# Side-chain chemistry at the surface of an Aquificaceae cupin

The site on this cupin type-2 domain-containing protein from Aquificaceae mixes arginines and an aspartate with histidines, prolines and exposed hydrophobic side chains. A binder must cover the nonpolar patches while finding partners for the polar groups between them. Here an 80-residue helical minibinder is mutated stepwise, and each design is compared with its parent, the best design so far. All structures and binding effects come from a model, without experimental testing.

Target sequence: MKVNLLKVPFDESRTRHTLAYDSKEARLVVFSMPPGSEVPPHTSPSRVLLYCAKGSGEFLKGKDWIAVEEGDVVACEPLEPHGMKASTPMIVVATIAPAP

Starting binder: MSFEERMKELKSMMKEVERMIKESDKSEEVKKRIKISLSFAKSMYLQAKNGSIGPTEKERKALAKYIKEMLTMLMEELEQ

Here is the predicted structure of the unmutated complex.
């Protein structure tokens, strides 16, 4: 299966979610975020890796908002708070393992 | 609108999405994707309701807004 994670739907007013891959071992969700949008802090029982595929912003890891740009990955442990803020139009690939 | 009123609205919207999925003639692949998104919204809702996330009023409002936007988009897709 091939998915181009940079050619996902984009809405200038609200964050879009694209399910790029789903299995019991792993799930990929792509977040297409307009500038100034956020995915508020939350947790998952799974390990979550956040990859900034385009643009720039911040990822939350625990209590720390980390500045990120294209190419950066932030790994969050199970039950560790995570979230995202977009400074520019931003595409984030969330790898979730296992699928919850 | 108070936080309690926002949470009640979100719970009602999640129940409506569930009903719309059950009645929808969308493909099983589309329904699966919508169910996954709904499950994410439910998880965030429960975390907000239980106080696990969103300890400040600003954070709770942002969280409720985000969940509502997700649910609104799911309802729109199911109505197409």

## 1. S43L and I53Q

Binder Ser43, in helix 2, has no lasting target contact, while Ile53, in the following loop, rests on target Pro41 and His42. Predicted binding is essentially unchanged, and the parent stays. Leu43 only grazes the target and Gln53 disengages. New contacts from binder Phe40, Glu59 and Ala62 may compensate.

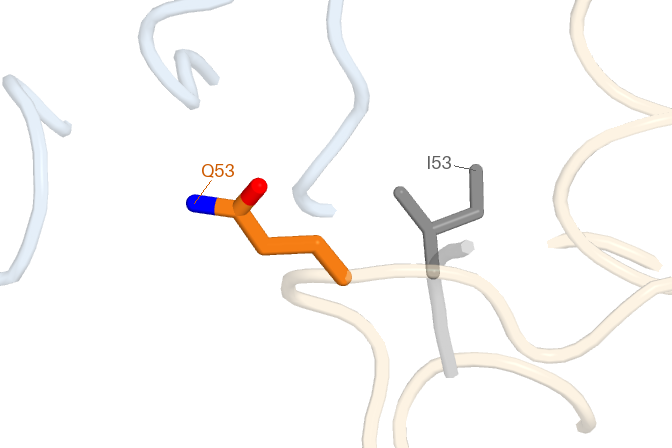
I53Q, with the old binder overlaid on the new pose, shows the old side chain in gray and the new in orange; target residues, blue elsewhere, are too distant to appear. The close-ups each come from a single predicted structure, whose polar contacts are dashed; the text follows the consensus of the predictions, so the two can differ.

## 2. K32H, R33D and M73K

In binder helix 2, Lys32 pairs with target Asp22 and Arg33 lies against Leu19; Met73, in helix 3, touches target Arg14. The predicted effect is strongly negative. Asp33 pairs with target Arg14 and Arg16, and Lys73 reaches the Ser13 backbone, but the binder shifts. Its links to target Asp22 and the Thr43 side chain disappear, which may outweigh the gains.

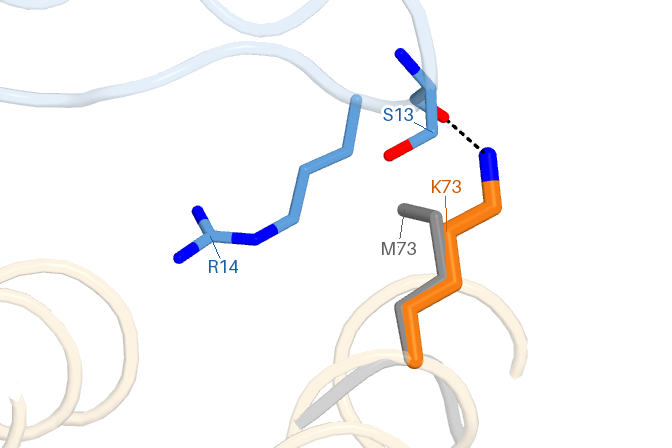
M73K near target Ser13 and Arg14, with the old binder overlaid on the new pose.

## 3. I36L and E69Q

Binder Ile36, in helix 2, meets target Arg27, and Glu69, in helix 3, skims Arg14. By the model, this design is much less likely to bind. Leu36 adds contact with target Leu19, while Gln69 has no partner. These small contact changes do not explain so large a drop.

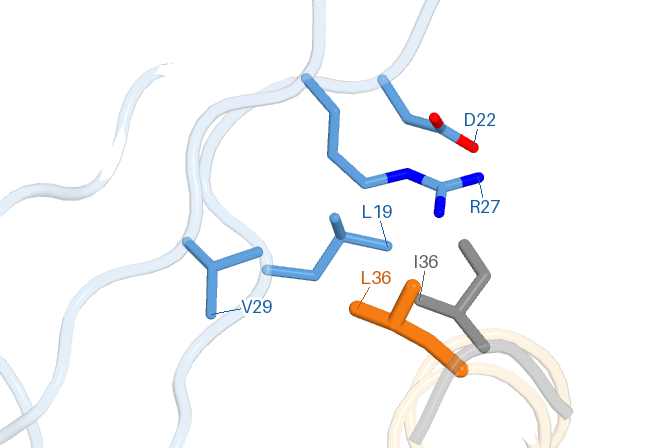
I36L among target Leu19, Asp22, Arg27 and Val29.

## 4. K32H, I53P and M73E

In the parent, Lys32 pairs with target Asp22, Ile53 covers Pro41 and His42, and Met73 touches Arg14. The prediction is about level, so the parent is kept. Glu73 forms a salt bridge with target Arg16 and a hydrogen bond to His17. Those gains may be offset because His32 offers Asp22 only a hydrogen bond and Pro53 leaves the surface.

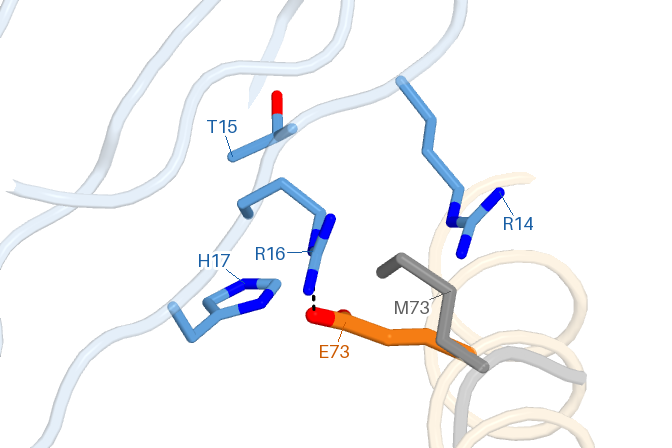
M73E beside target Arg14, Thr15, Arg16 and His17.

## 5. M14F, F40D and Q47M

Binder Met14, in helix 1, is outside the interface. In helix 2, Phe40 contacts target Phe31 and His42, and Gln47 hydrogen-bonds to the backbone and side chain of Thr43. Predicted binding is sharply reduced. Phe14 stays uninvolved and Asp40 pairs with target Arg27, but Met47 cannot reproduce the amide's hydrogen bonds. That loss, and the broken bridge from binder Lys32 to target Asp22, plausibly contribute.

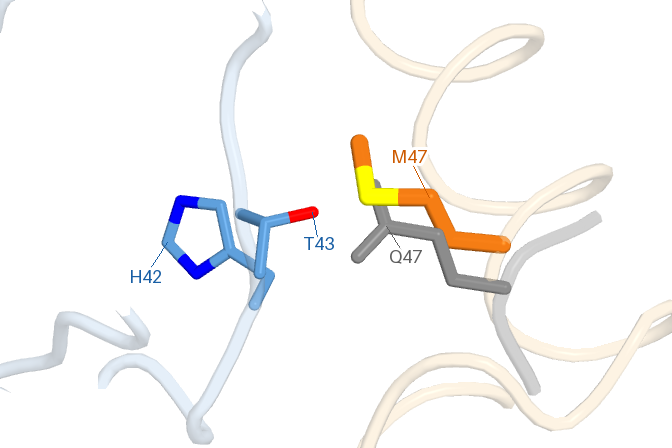
Q47M next to target His42 and Thr43.

## 6. I36Y and Q47H

Aromatic rings replace binder Ile36, which touches target Arg27, and Gln47, which bonds to Thr43. The pair is computed to be highly unfavorable. Tyr36 spreads across target Leu19, Arg27 and Val29, and binder Arg33 loses its hold on Leu19, suggesting crowding. His47 still bonds to Thr43 but misses its backbone.

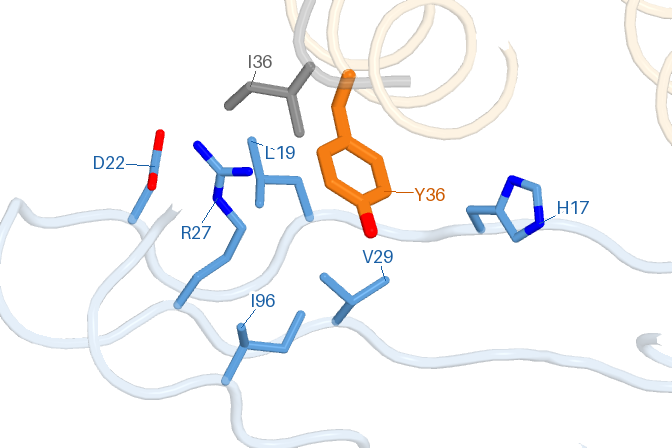
I36Y surrounded by target His17, Leu19, Asp22, Arg27, Val29 and Ile96.

## 7. F40L and E69K

Binder Phe40 sits against target Phe31 and His42, while Glu69 lies at the fringe of Arg14. The design comes out behind in the prediction. Leu40 only brushes target His17 and His42, and Lys69 finds no partner. Lost ring contact without a polar replacement, or added positive charge near an arginine, could be responsible.

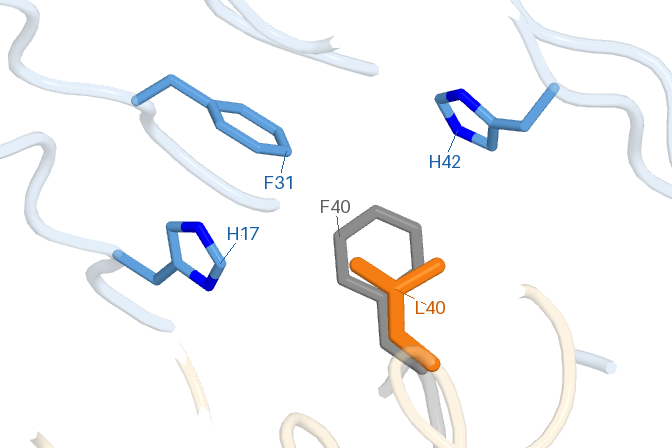
F40L with target His17, Phe31 and His42.

## 8. L63M and E69I

Both mutations fall in helix 3, where binder Leu63 rests on target Pro40 and Glu69 hardly reaches Arg14. The predicted effect is negative. Met63 retains the proline contact and Ile69 now leans on Arg14, so the contacts offer no clear cause. Removing an acid near the target's arginines is one possibility.

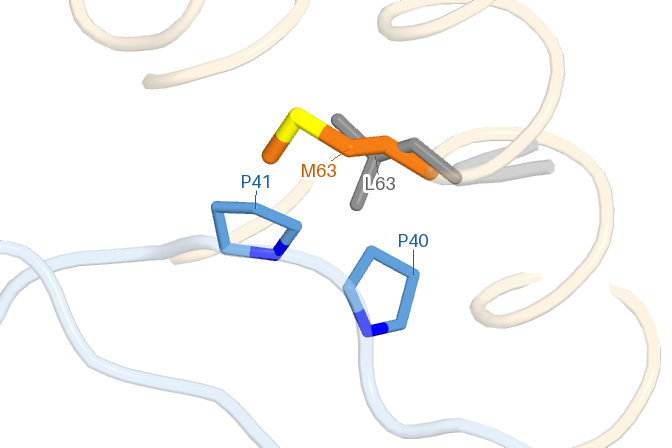
L63M beside target Pro40 and Pro41.

## 9. T72D and M73E

In helix 3, binder Thr72 grazes target Arg14 and Met73 lies against it. Predicted binding is improved, and this design becomes the parent. Asp72 remains peripheral, whereas Glu73 pairs with target Arg16 and hydrogen-bonds to the backbone and side chain of His17. A carboxylate appears to suit this basic strand, although Asp72 may share the credit by adding negative charge.

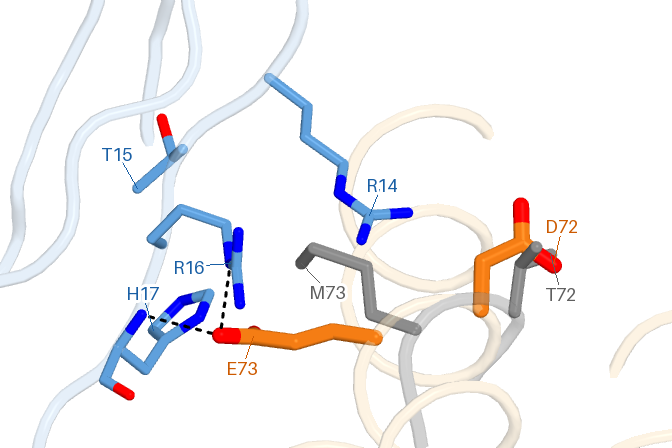
T72D and M73E facing target Arg14, Thr15, Arg16 and His17.

## 10. R33A and S37L

Binder Arg33 contacts target Leu19, and Ser37, a turn further along helix 2, has no regular partner. The design comes out ahead in the prediction, so both mutations are carried forward. Ala33 keeps the Leu19 contact, Leu37 covers target His17, and binder Ile36 extends to Leu19 and Asp22. Trimming a long cationic side chain while adding nonpolar surface may seat the helix better.

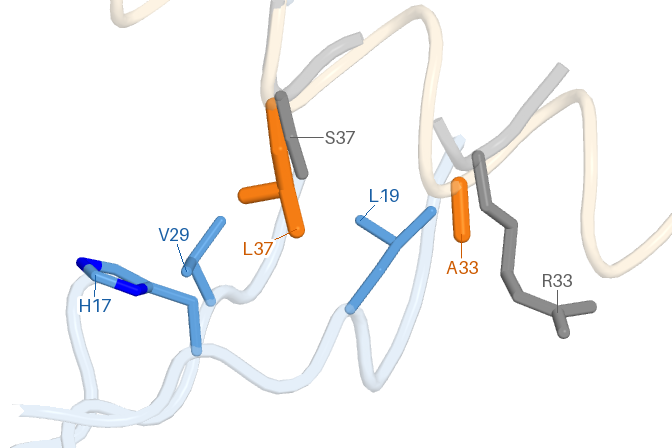
R33A and S37L near target His17, Leu19 and Val29.

## 11. Q47L and E73M

Binder Gln47 hydrogen-bonds to target Thr43, while Glu73 engages Arg16 and His17. The model finds binding far less likely. Leu47 lies against target His42 and Met73 against Arg14 and Arg16, but the polar bonds at both positions are gone. Nonpolar contact seems a poor substitute, though the two effects cannot be separated.

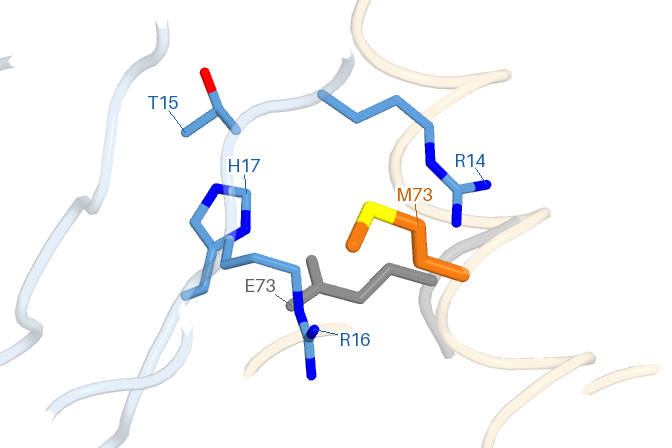
E73M alongside target Arg14, Thr15, Arg16 and His17.

## 12. E4K, F40H and I53W

Binder Glu4, in helix 1, is away from the interface. Phe40 touches target Phe31 and His42, and Ile53 touches Pro41 and His42. The combination is computed to be favorable and becomes the parent. Lys4 makes no target contact, His40 hydrogen-bonds to target Arg27, and Trp53 spans Pro41, His42 and Thr43. Binder Glu59 and Ala62 also meet the target's prolines. The polar ring and broader loop coverage are both plausible contributors.

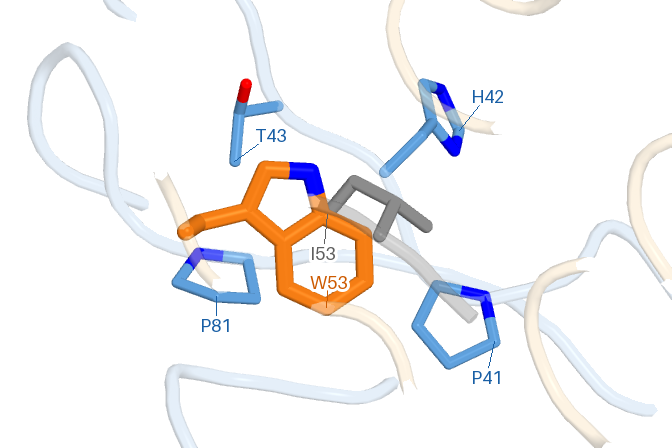
I53W with target Pro41, His42, Thr43 and Pro81, the old binder overlaid on the new pose.

## 13. K32R, E59M and E73Y

Binder Lys32 pairs with target Asp22; in helix 3, Glu59 touches Pro41 and Glu73 bonds to Arg16 and His17. Predicted binding is reduced. Arg32 and Met59 preserve their predecessors' contacts. Tyr73 hydrogen-bonds to target Arg16 but gives up the salt bridge and the His17 bonds, making it the likeliest cause.

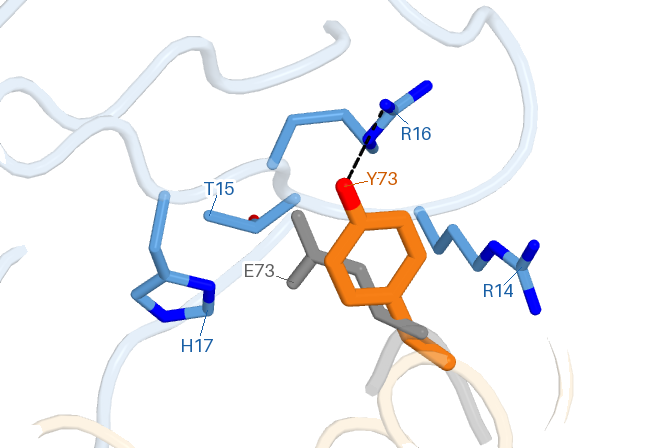
E73Y near target Arg14, Thr15, Arg16 and His17.

## 14. A33G, E73R and E76D

Binder Ala33 meets target Leu19, while Glu73 and Glu76 of helix 3 pair with Arg16 and Arg14, respectively. This design falls behind in the prediction. Asp76 keeps its bridge, but Arg73 sits close to both target arginines, probably causing repulsion. Gly33 nearly loses Leu19 and may loosen the helix, and binder His40 no longer bonds to target Arg27.

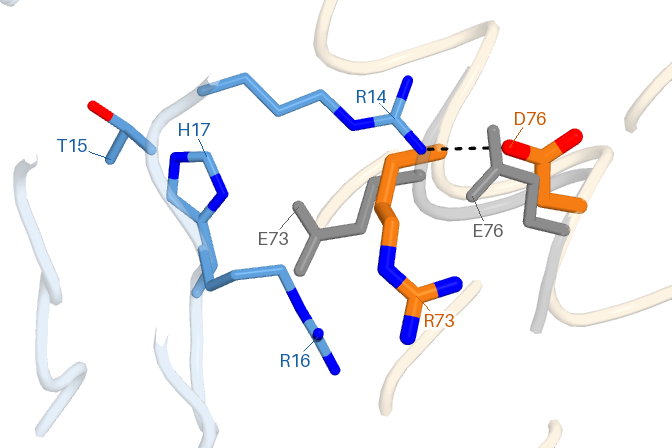
E73R and E76D opposite target Arg14, Thr15, Arg16 and His17.

## 15. A33F and L63Y

Binder Ala33 and Leu63, which touch target Leu19 and Pro40, both become aromatic. The result is computed to be unfavorable. Phe33 adds target His17, and Tyr63 bonds to the Pro41 backbone. However, binder Ile36, His40 and Glu59 lose target Asp22, Arg27 and Pro41, respectively, suggesting that the extra bulk disturbs neighboring contacts.

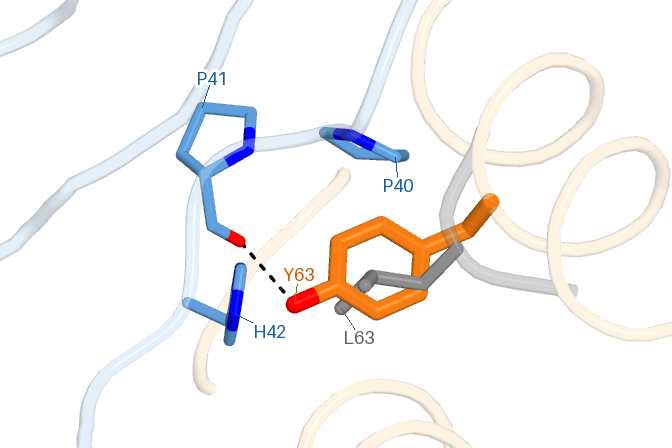
L63Y by target Pro40, Pro41 and His42.

## 16. A33L, I36V and E69M

Binder Ala33 contacts target Leu19; Ile36 contacts Leu19, Asp22 and Arg27; and Glu69 skims Arg14 and Thr15. By the model, the design is less likely to bind. Leu33 holds Leu19 and Met69 gains contact, but Val36 no longer reaches Asp22. Binder His40 loses target Arg27, while Tyr66 and Met70 lose their packing against His17, hinting at a poorer fit across both helices.

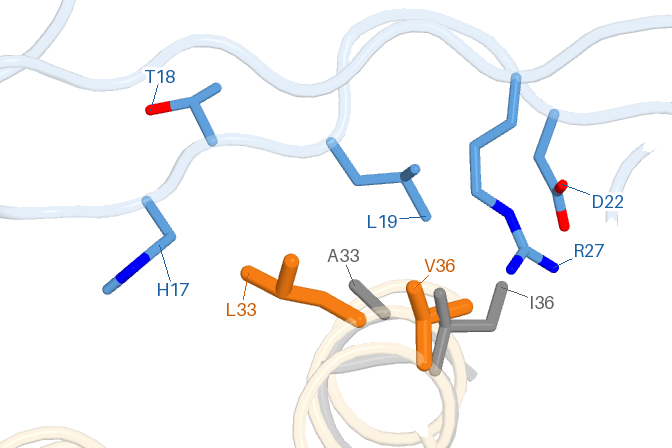
I36V and A33L near target His17, Thr18, Leu19, Asp22 and Arg27.

## 17. E73Q and E76Y

These mutations neutralize the binder glutamates that pair with target Arg16 and Arg14. The predicted effect is negative. Gln73 preserves the His17 hydrogen bonds without the salt bridge, and Tyr76 disengages. Although binder Glu77 takes up target Arg16, the result suggests that charge matters here beyond hydrogen bonding.

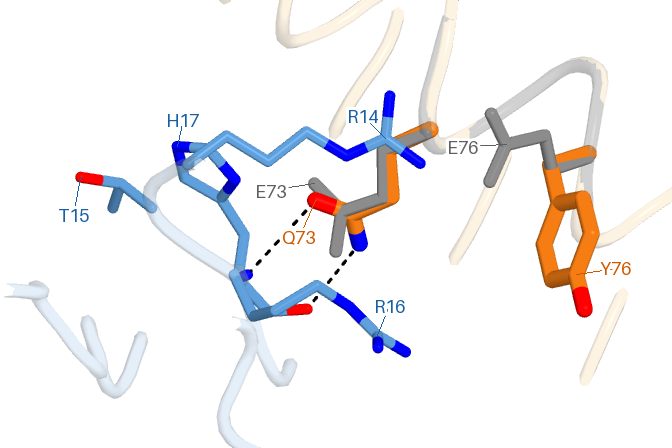
E73Q and E76Y across from target Arg14, Thr15, Arg16 and His17.

## 18. Q47R and E76K

Binder Gln47 bonds to target Thr43, and Glu76 pairs with Arg14. Predicted binding is greatly reduced. Arg47 touches Thr43 without hydrogen bonding, Lys76 has no partner, and binder Lys32 and His40 lose their links to target Asp22 and Arg27. Losing polar anchors across the interface probably explains the size of the drop.

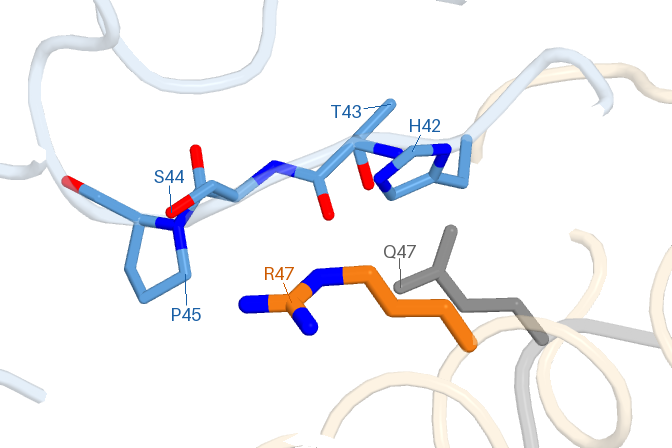
Q47R beside target His42, Thr43, Ser44 and Pro45.

## 19. A33V, A62Y and L63G

Binder Ala33 touches target Leu19, while Ala62 and Leu63 in helix 3 share Pro40. The design comes out behind its parent in the prediction. Val33 retains Leu19 and Tyr62 reaches target Ser37 and Glu38, bonding to the latter's backbone, but Gly63 hardly touches Pro40. Binder Ile36 loses target Leu19, His40 loses Arg27, and Trp53 moves from Pro41 to Pro40. The new contacts apparently fail to repay this rearrangement.

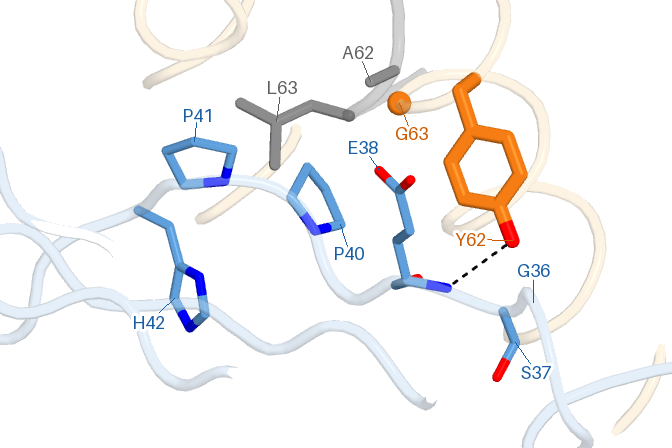
A62Y and L63G with target Gly36, Ser37, Glu38, Pro40, Pro41 and His42.

## The best design and what the site favors

Design 12 is the best overall, carrying E4K, R33A, S37L, F40H, I53W, T72D and M73E. It has a confidently modelled interface and is predicted to be far more likely to bind than the starting design.

Final binder: MSFKERMKELKSMMKEVERMIKESDKSEEVKKAIKILLSHAKSMYLQAKNGSWGPTEKERKALAKYIKEMLDELMEELEQ

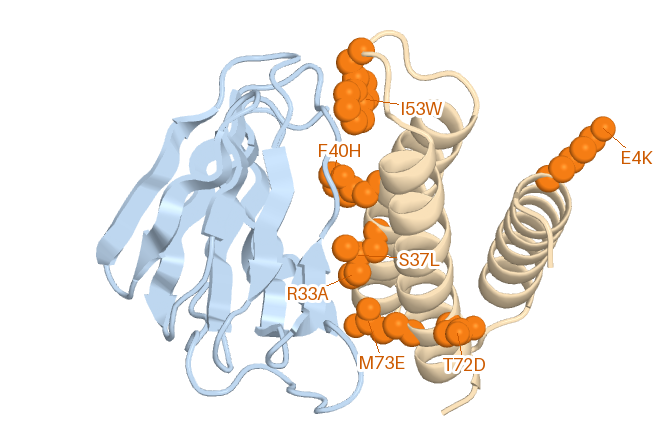
The final complex, with the target pale blue, the binder pale orange and side chains that differ from the start shown as orange spheres.

Because mutations were always combined, preferences at single positions remain inferences. The predictions favor acids facing the target's basic patch: binder Glu73 for Arg16 and His17, and Glu76 for Arg14. They also favor Gln47 for target Thr43, since every design replacing it fares much worse. Binder Lys32 and His40 supply polar partners for target Asp22 and Arg27.

Between these anchors, the model prefers nonpolar side chains of fitting size. Binder Ala33 and Ile36 suit target Leu19, while Leu37, Tyr66 and Met70 cover His17. Ala62 and Leu63 meet target Pro40, Met44 meets His42, and the broad ring of Trp53 covers Pro41 through Thr43.

The predictions argue against positive charge near target Arg14 and Arg16, against removing the acids at binder positions 69, 73 and 76, and against glycine at 33 or 63. Bulky rings at 33, 36 or 63 are also disfavored, as their added contacts come with losses elsewhere.